The target was a protein-tyrosine-phosphatase from Helicobacter.

Target sequence: MSAPQSLLFLCLGNICRSMLARGIALELIQKQQLNLKVDGAGISNYHEGEHAHPPIIALAKRHGIDLTPFKSKPITQNLANRHDWIIAMDTSNVKSLGTLGITHPHIYKLGDFGLGGVDIPDPYTFTQEKDLEHVYDLIYQCVTHLLKSCHA

Starting minibinder sequence: MSERELFLKDPRARRRYIRRYFRLLRKYKKKIPPVLYEWLEEMMKERVRKGRYEKAFFVFKKLEEIIRRIEAQ

Folding the sequences together gives this model.
């Protein structure tokens, strides 16, 4: 199995979970000097051109991660084709790719890496800091395992 | 006619839904984190101003979900 050189993180809106995953992965890639590119996309276009969700920007900032350079964009077949692996956040994201008619030979859920395939909760409407921190911790743990899988 | 169809197609009903949105947002102001409150306020204003009613209705449903979460706590 050849190691990927590019990852596309995918969630519903590309303002919460995939933004966190992208930001965390970028930090770890830079610190470990890995040759791996990362990007993000959303199933929907409801936030196209918008920055990450402000509570998520604040959450990431508390962990030293700057999400402000990133903007939401919808997934397309062309964008999917330009990445070696597509990393969805939950089963609904994967099903929605099929509904959109987007195909790719390497679609995985983030939870497949270190959490036994569990779905990452959507924090869009969370109002409690502890719940936001939990989502951050789940994503951090999974991205850590994902990058080890990409290296191995 | 569904709530969504009224919001999208009936300007008078839409105005009543938008007025209810901001009334609910204000009612729950103390229980919504300030950064999320400001985003909810601006996102509805901008989407309505630009005539993006489907996207505005999406935000309306998200406020209802936030309120349900608050009430379940």
């Amino acid at each position: 199995m050849s190691a990927p050189q590019s990852l596309l993180f995918l969630c519903l809106g590309n303002i919460c979970r995939s933004m966190l995953a992208r930001g965390i992965a970028l930090e770890l890639i830079q610190k470990q000097q890995l040759n791996l590119k990362v990007d993000g996309a959303g199933i929907s276009n409801y936030h196209e051109g918008e920055h990450a969700h402000p509570p998520i920007i604040a959450l990431a900032k508390r962990h030293g991660i700057d999400l402000t350079p990133f903007k939401s964009k919808p997934i397309t077949q062309n964008l999917a084709n330009r990445h070696d692996w597509i990393i969805a956040m939950d089963t609904s994201n994967v099903k929605s790719l099929g509904t959109l008619g987007i195909t790719h030979p390497h679609i995985y859920k983030l939870g497949d890496f270190g959490l036994g395939g569990v779905d990452i909760p959507d924090p869009y409407t969370f109002t409690q800091e502890k719940d936001l921190e939990h989502v951050y911790d789940l994503i951090y743990q999974c991205v850590t395992h994902l990058l080890k899988s990409c290296h191995a | 006619m569904s709530e969504r169809e009224l919001f999208l197609k009936d300007p008078r009903a839409r105005r009543r839904y938008i007025r209810r949105y901001f009334r609910l947002l204000r009612k729950y102001k103390k229980k919504i984190p300030p950064v999320l409150y400001e985003w909810l306020e601006e996102m509805m204003k901008e989407r309505v101003r630009k005539g993006r009613y489907e996207k505005a209705f999406f935000v309306f449903k998200k406020l209802e979900e936030i309120i349900r979460r608050i009430e379940a706590q």

All structures and effects of swaps were computed by prediction rather than measured.

## Step 1: I66S

Binder I66, which lay against target T125 from helix 4, was swapped for serine. A large predicted loss followed, and the starting design remained the incumbent. The variant had no reliable pose, perhaps because serine was too small and polar to replace isoleucine's packing.

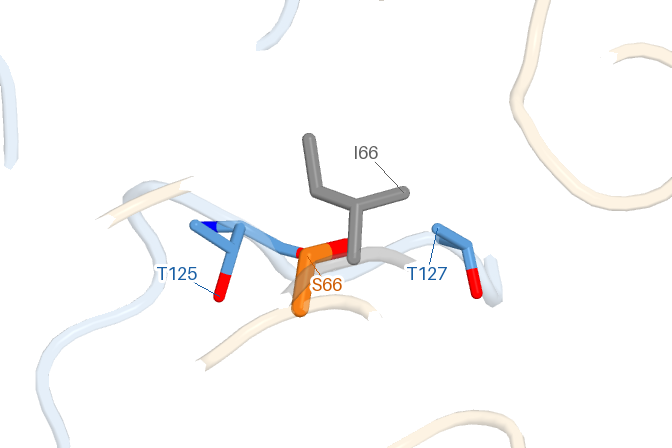
I66S with target T125 and T127, showing the old side chain in gray, the new in orange and target residues in blue. In every panel, a dashed line is a polar contact in that particular model; only those that persist from model to model count as bonds in the text.

## Step 2: K55Y, E65H, R69Y

These swaps replaced helix 4 residues that met target Y46, T125 and F126, respectively, with E65 also forming a hydrogen bond. The result was a predicted loss. The binder's placement became uncertain, and the cost of exchanging charged side chains for rings could not be assigned to any one position.

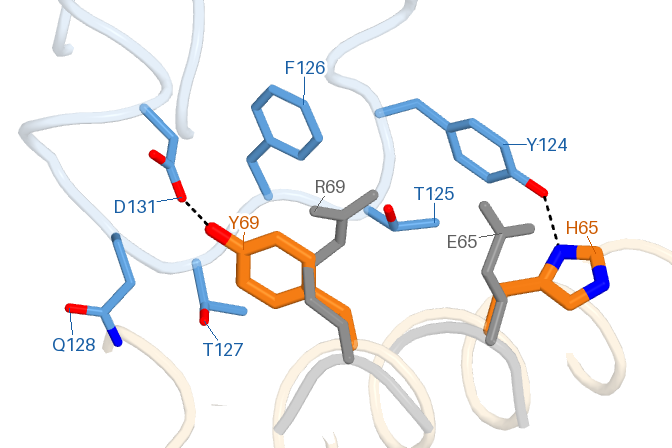
R69Y and E65H with target Y124 to Q128 and D131.

## Step 3: K31S, V35M, F58M

Before these swaps, binder K31 in helix 2 grazed target T127, V35 in helix 3 met target P54 and P55, and F58 in helix 4 met target Y46 and Y124. The predicted loss was large. No dependable pose emerged; flexible methionines may have fitted these ring surfaces poorly.

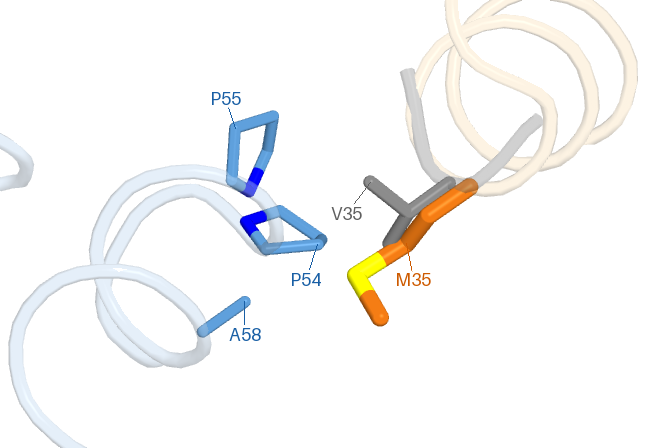
V35M with target P54, P55 and A58.

## Step 4: P33N, R47H, R69L

Binder loop residue P33 had touched target T127, and binder R69 target F126. From helix 3, R47 had hydrogen-bonded to target H47 and the Y46 backbone and formed a salt bridge with E50. Swapping all three gave a predicted loss. New contacts were unresolved, though histidine probably lacked arginine's reach and charge.

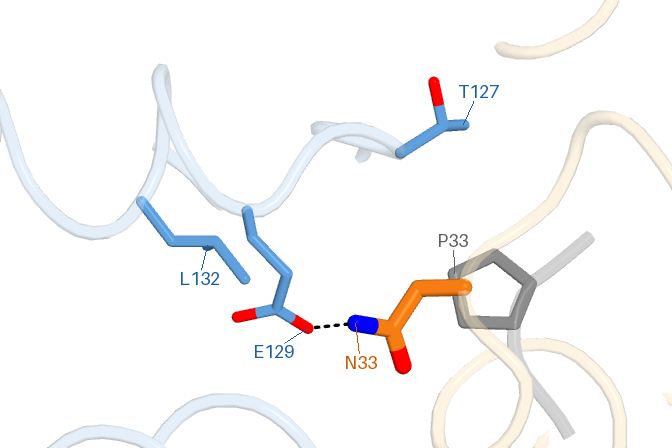
P33N with target T127, E129 and L132.

## Step 5: P33N, R69T

This step again replaced the binder's partners for target T127 and F126, while leaving binder R47 intact. It produced a large predicted loss, with no trustworthy placement. Proline's rigidity, arginine's long side chain or both may have mattered.

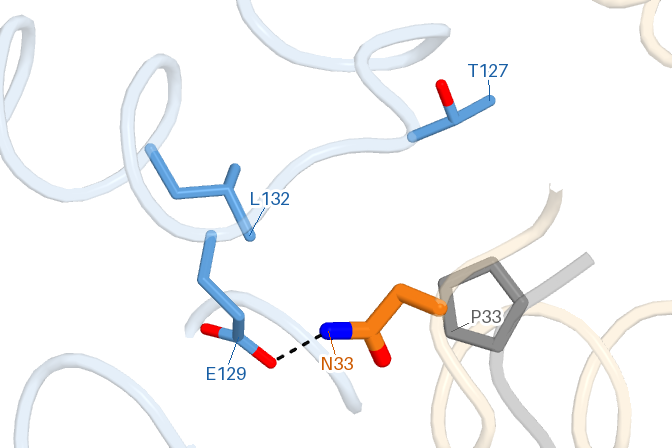
P33N beside target T127, E129 and L132.

## Step 6: R47V, I66S, I70S

Shorter side chains replaced binder R47, which engaged target Y46, H47 and E50, and helix 4 residues I66 and I70, which met target T125 and brushed T127, respectively. The variant showed a large predicted loss. Its pose was uncertain, and I66S alone had already caused such a loss, leaving the other swaps' effects unknown.

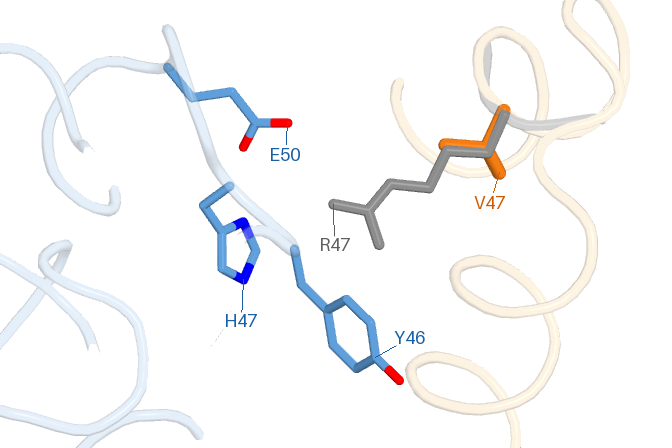
R47V overlaid on the earlier design's pose, with target Y46, H47 and E50.

## Step 7: V35D

Aspartate replaced binder V35, which rested on target P54 and P55. This single swap brought a large predicted loss. The binder could not be placed reliably, plausibly because a carboxylate would shed water against the prolines without finding a polar partner.

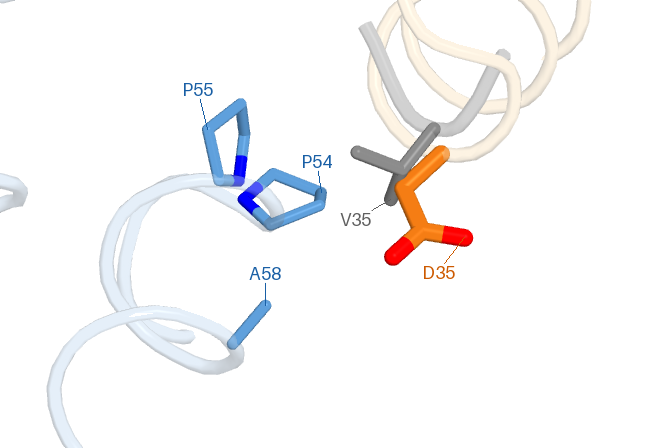
V35D with target P54, P55 and A58.

## Step 8: F58Y

A hydroxyl was added to binder F58, whose ring contacted target Y46 and Y124. The swap gave a predicted gain, and the variant became the incumbent. Y58 kept those partners and reached target H47, while binder E54 met target Y46 and binder R69 hydrogen-bonded to target T125. Tyrosine probably preserved the aromatic fit while suiting a partly polar neighborhood.

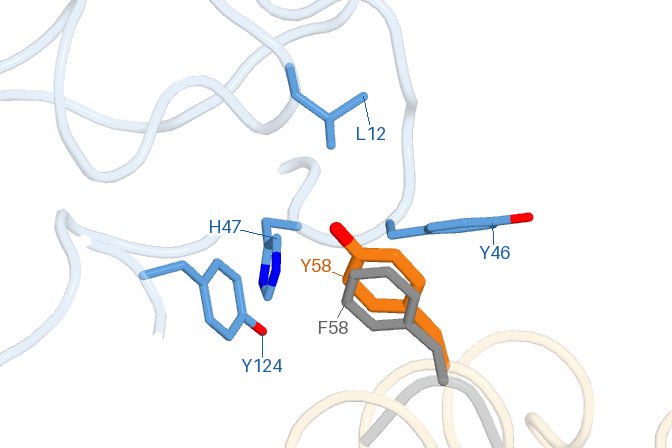
F58Y with target L12, Y46, H47 and Y124.

## Step 9: K31G, K61Q, I67V

Binder K31 only skimmed target T127, and helix 4 residues K61 and I67 had no persistent target partner. Together the swaps yielded a predicted gain and were carried forward.

The new residues stayed peripheral. Elsewhere, binder K62 reached target T125, binder R69 hydrogen-bonded to that residue's backbone, and binder Y58 left target H47. A subtle repositioning may have helped, but contacts at the swapped sites did not explain the gain.

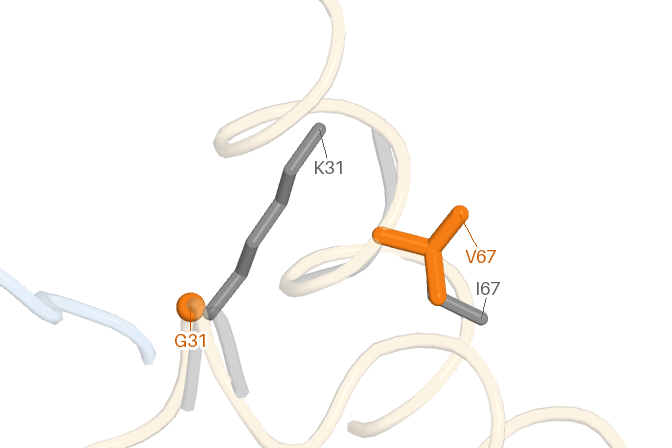
K31G and I67V, with no target residue close enough to draw.

## Step 10: L36V, M43D, K55Q

Binder L36 and M43 in helix 3 had touched target P55 and E50, respectively, and binder K55 had touched target Y46. A large predicted loss resulted, without a well-defined pose. Repulsion between binder D43 and target E50 was one possible cause, as was reduced packing from the shorter valine.

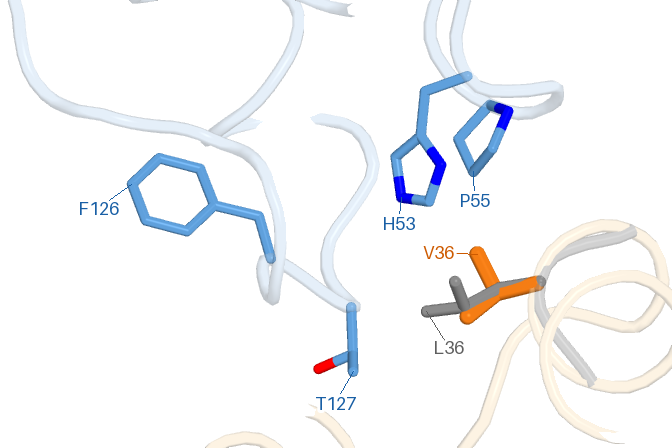
L36V overlaid on the earlier design's pose, with target H53, P55, F126 and T127.

## Step 11: E65H

Binder E65, lying against target T125, became histidine. The predicted loss was large. H65 still touched T125 and binder Y58 regained target H47, but binder K62 left T125, binder R69 lost its bond to the T125 backbone, and binder Q73 lost its bond to target T127. The ring may have unsettled its neighbors along this target loop.

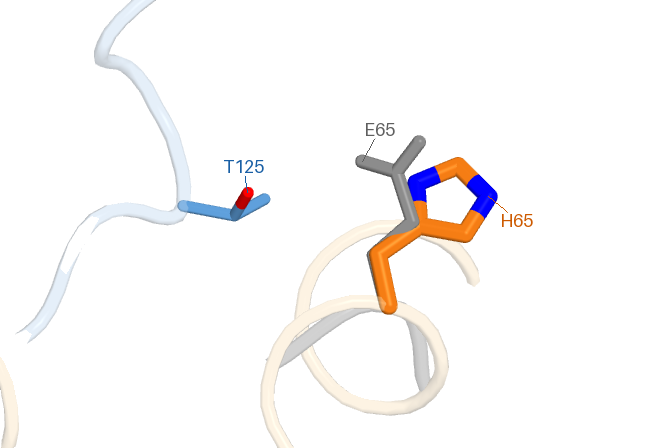
E65H with target T125.

## Step 12: M43R, R52K

Binder M43 leaned on target E50, whereas binder loop residue R52 made no lasting target contact. Swapping both produced a predicted gain and a new incumbent. R43 kept the packing and added a salt bridge to E50, while K52 stayed off the interface. Charge pairing was the likelier explanation, although neither swap was tested alone.

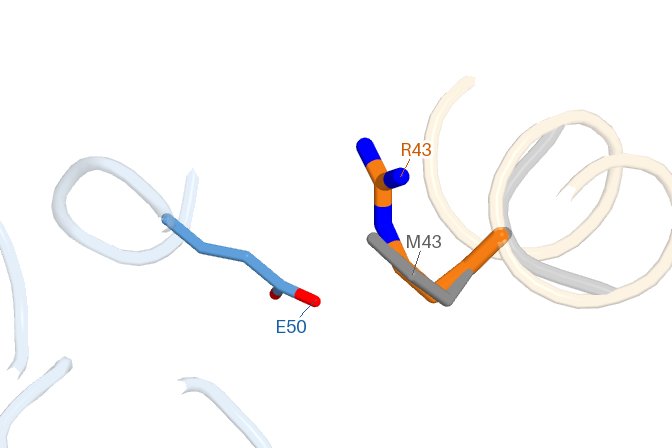
M43R with target E50.

## Step 13: E65K

This swap reversed the charge of binder E65, which in this incumbent both touched and hydrogen-bonded to target T125. It caused a large predicted loss. Lysine retained the packing without the bond, suggesting that a well-placed acceptor or negative charge mattered here.

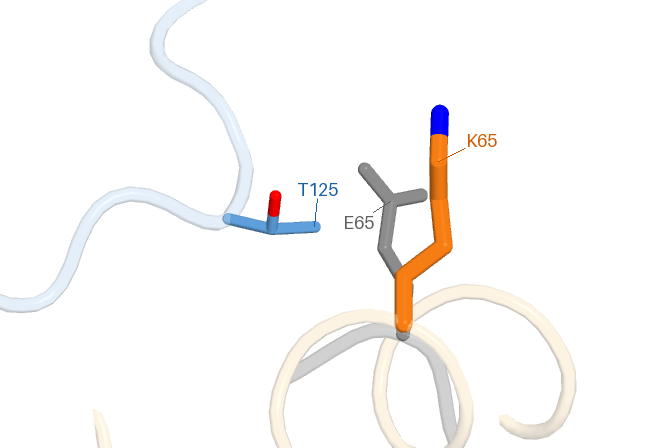
E65K with target T125.

## Step 14: R15E, V35E

Glutamate replaced binder R15, a helix 2 residue without a regular target partner, and V35, which sat on target P54 and P55. The outcome was a predicted loss. E35 still met the prolines, but binder E54 no longer packed against target Y46. As with V35D, an acid probably suited this nonpolar patch poorly, though R15E may have contributed.

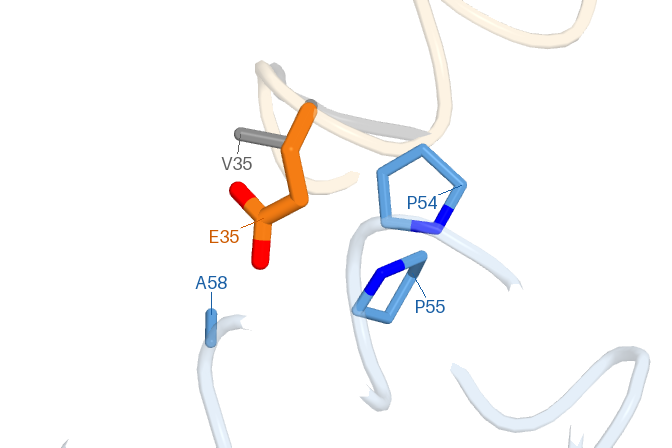
V35E with target P54, P55 and A58.

## Step 15: Y58W, V59A, E65D

In helix 4, Y58 had contacted target Y46 and Y124, V59 had no consistent target contact, and E65 had bonded to target T125. These swaps led to a large predicted loss.

W58 kept its partners and added target H47, while D65 scarcely reached T125. Binder K55 gained a hydrogen bond to the target Y46 backbone, but binder R47 lost its bonds to that backbone and target H47, and binder W39 also left H47. Crowding by tryptophan and aspartate's short reach were both plausible causes.

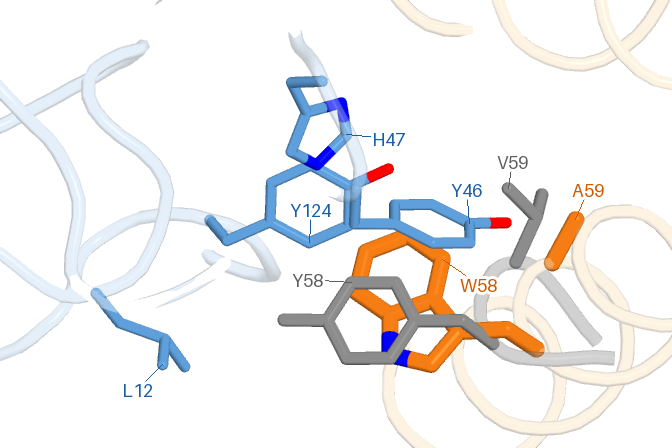
Y58W and V59A with target L12, Y46, H47 and Y124.

## Step 16: E54R, R69Y

Binder E54 in helix 4 had touched and hydrogen-bonded to target Y46, while binder R69 bonded to target T125 and rested on F126. The pair of swaps incurred a large predicted loss.

R54 kept only the packing. Y69 spread over target F126, T127 and Q128 and hydrogen-bonded to D131, and binder Y58 and I70 gained contacts. However, binder K62 left target T125, and binder Q73 lost its bond to target T127. The added contacts apparently did not compensate for those displaced.

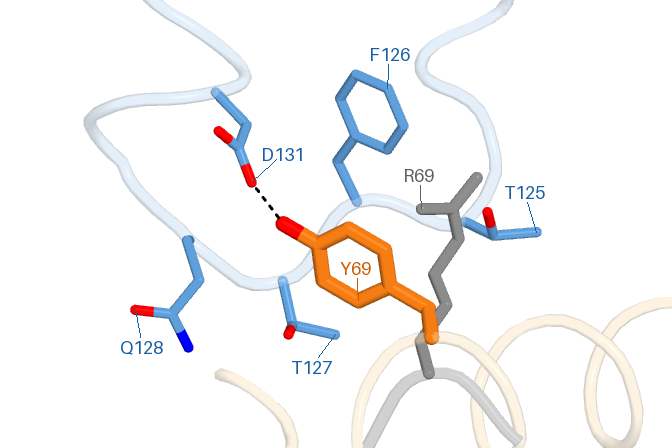
R69Y with target T125 to Q128 and D131.

## Step 17: K62M, Q73F

Nonpolar residues replaced binder K62, which lay along target Y124 and T125 from helix 4, and the terminal Q73, which hydrogen-bonded to target T127. A large predicted loss ensued. M62 retained only Y124, and F73 found no steady partner. Binder W39 and Y58 both left target Y124, although Y58 reached target H47, and binder E54 lost its bond to target Y46. The disturbance seemed to extend into the aromatic cluster.

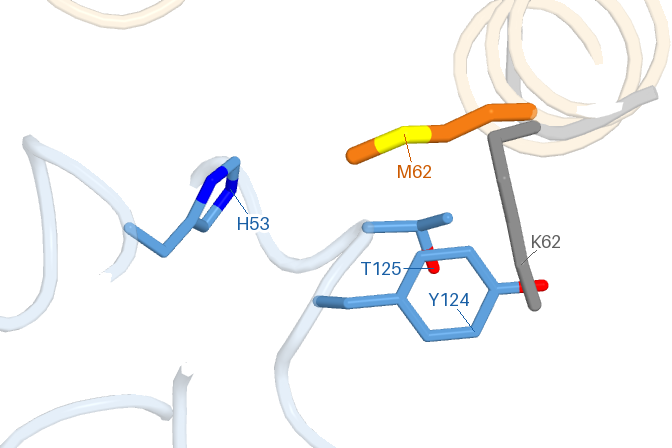
K62M with target H53, Y124 and T125.

## Step 18: Y58V, E65Y, I66S

This step replaced binder Y58, the partner of target Y46 and Y124, along with binder E65 and I66, both partners of target T125. The predicted loss was large, and the binder adopted a different pose. V58 disengaged, Y65 met target Y46, H47 and Y124, and S66 hydrogen-bonded to Y124. The new tyrosine may have moved into the site vacated by the old one.

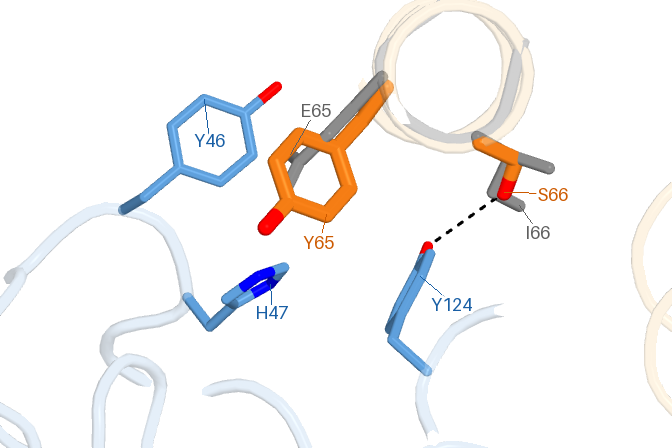
E65Y and I66S with target Y46, H47 and Y124, the old binder overlaid on the new pose.

## Step 19: R43M, E65R, Q73H

Binder R43 had formed a salt bridge with target E50, and binder E65 and Q73 had hydrogen-bonded to target T125 and T127, respectively. Replacing them gave a large predicted loss. No credible pose remained, possibly because polar anchors were removed from separate parts of the interface at once.

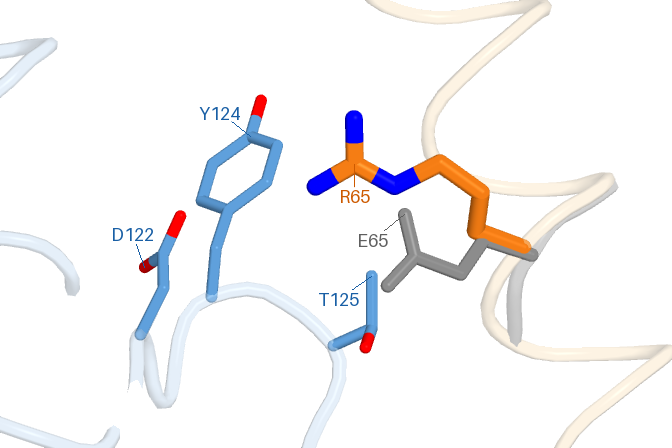
E65R with target D122, Y124 and T125.

## Final design and target preferences

The best design was the incumbent from step 12, carrying K31G, M43R, R52K, F58Y, K61Q and I67V. It showed a large predicted gain over the start and a confidently modelled interface.

Final sequence: MSERELFLKDPRARRRYIRRYFRLLRKYKKGIPPVLYEWLEERMKERVRKGKYEKAFYVFQKLEEIVRRIEAQ

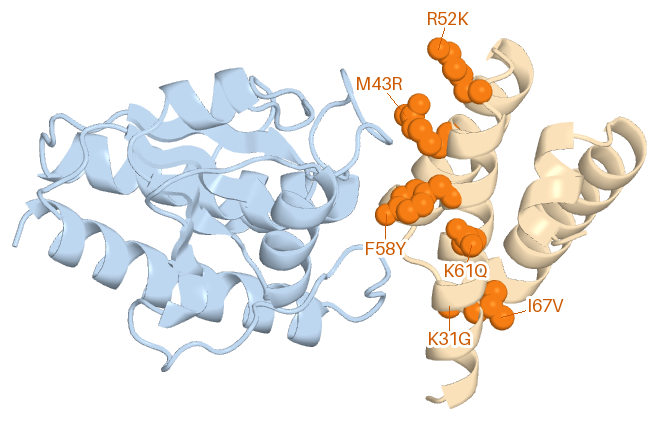
The final complex, with the target pale blue, the binder pale orange and side chains that differ from the start as orange spheres.

On binder helix 3, the predictions favored nonpolar V35 and L36 against the target's P54 and P55 patch, and arginines at 43 and 47 opposite target E50. Binder W39, never swapped, spanned target H47, H53, P54 and Y124.

On helix 4, they favored tyrosine at 58 against target Y46 and Y124, flanked by binder E54, K55 and K62. Target T125 was best served by a hydrogen-bonding glutamate at 65 and a bulky nonpolar isoleucine at 66. Binder R69, Q73 and P33 covered target T125 to T127, though they were only swapped in combinations.

Single swaps argued against aspartate at 35, histidine or lysine at 65, and serine at 66. Combined swaps argued more tentatively against an acid at 43, a larger or nonaromatic residue at 58, and replacing R47 or R69. Overall, the predictions favored preserving the existing packing while adding compatible polar groups beside it.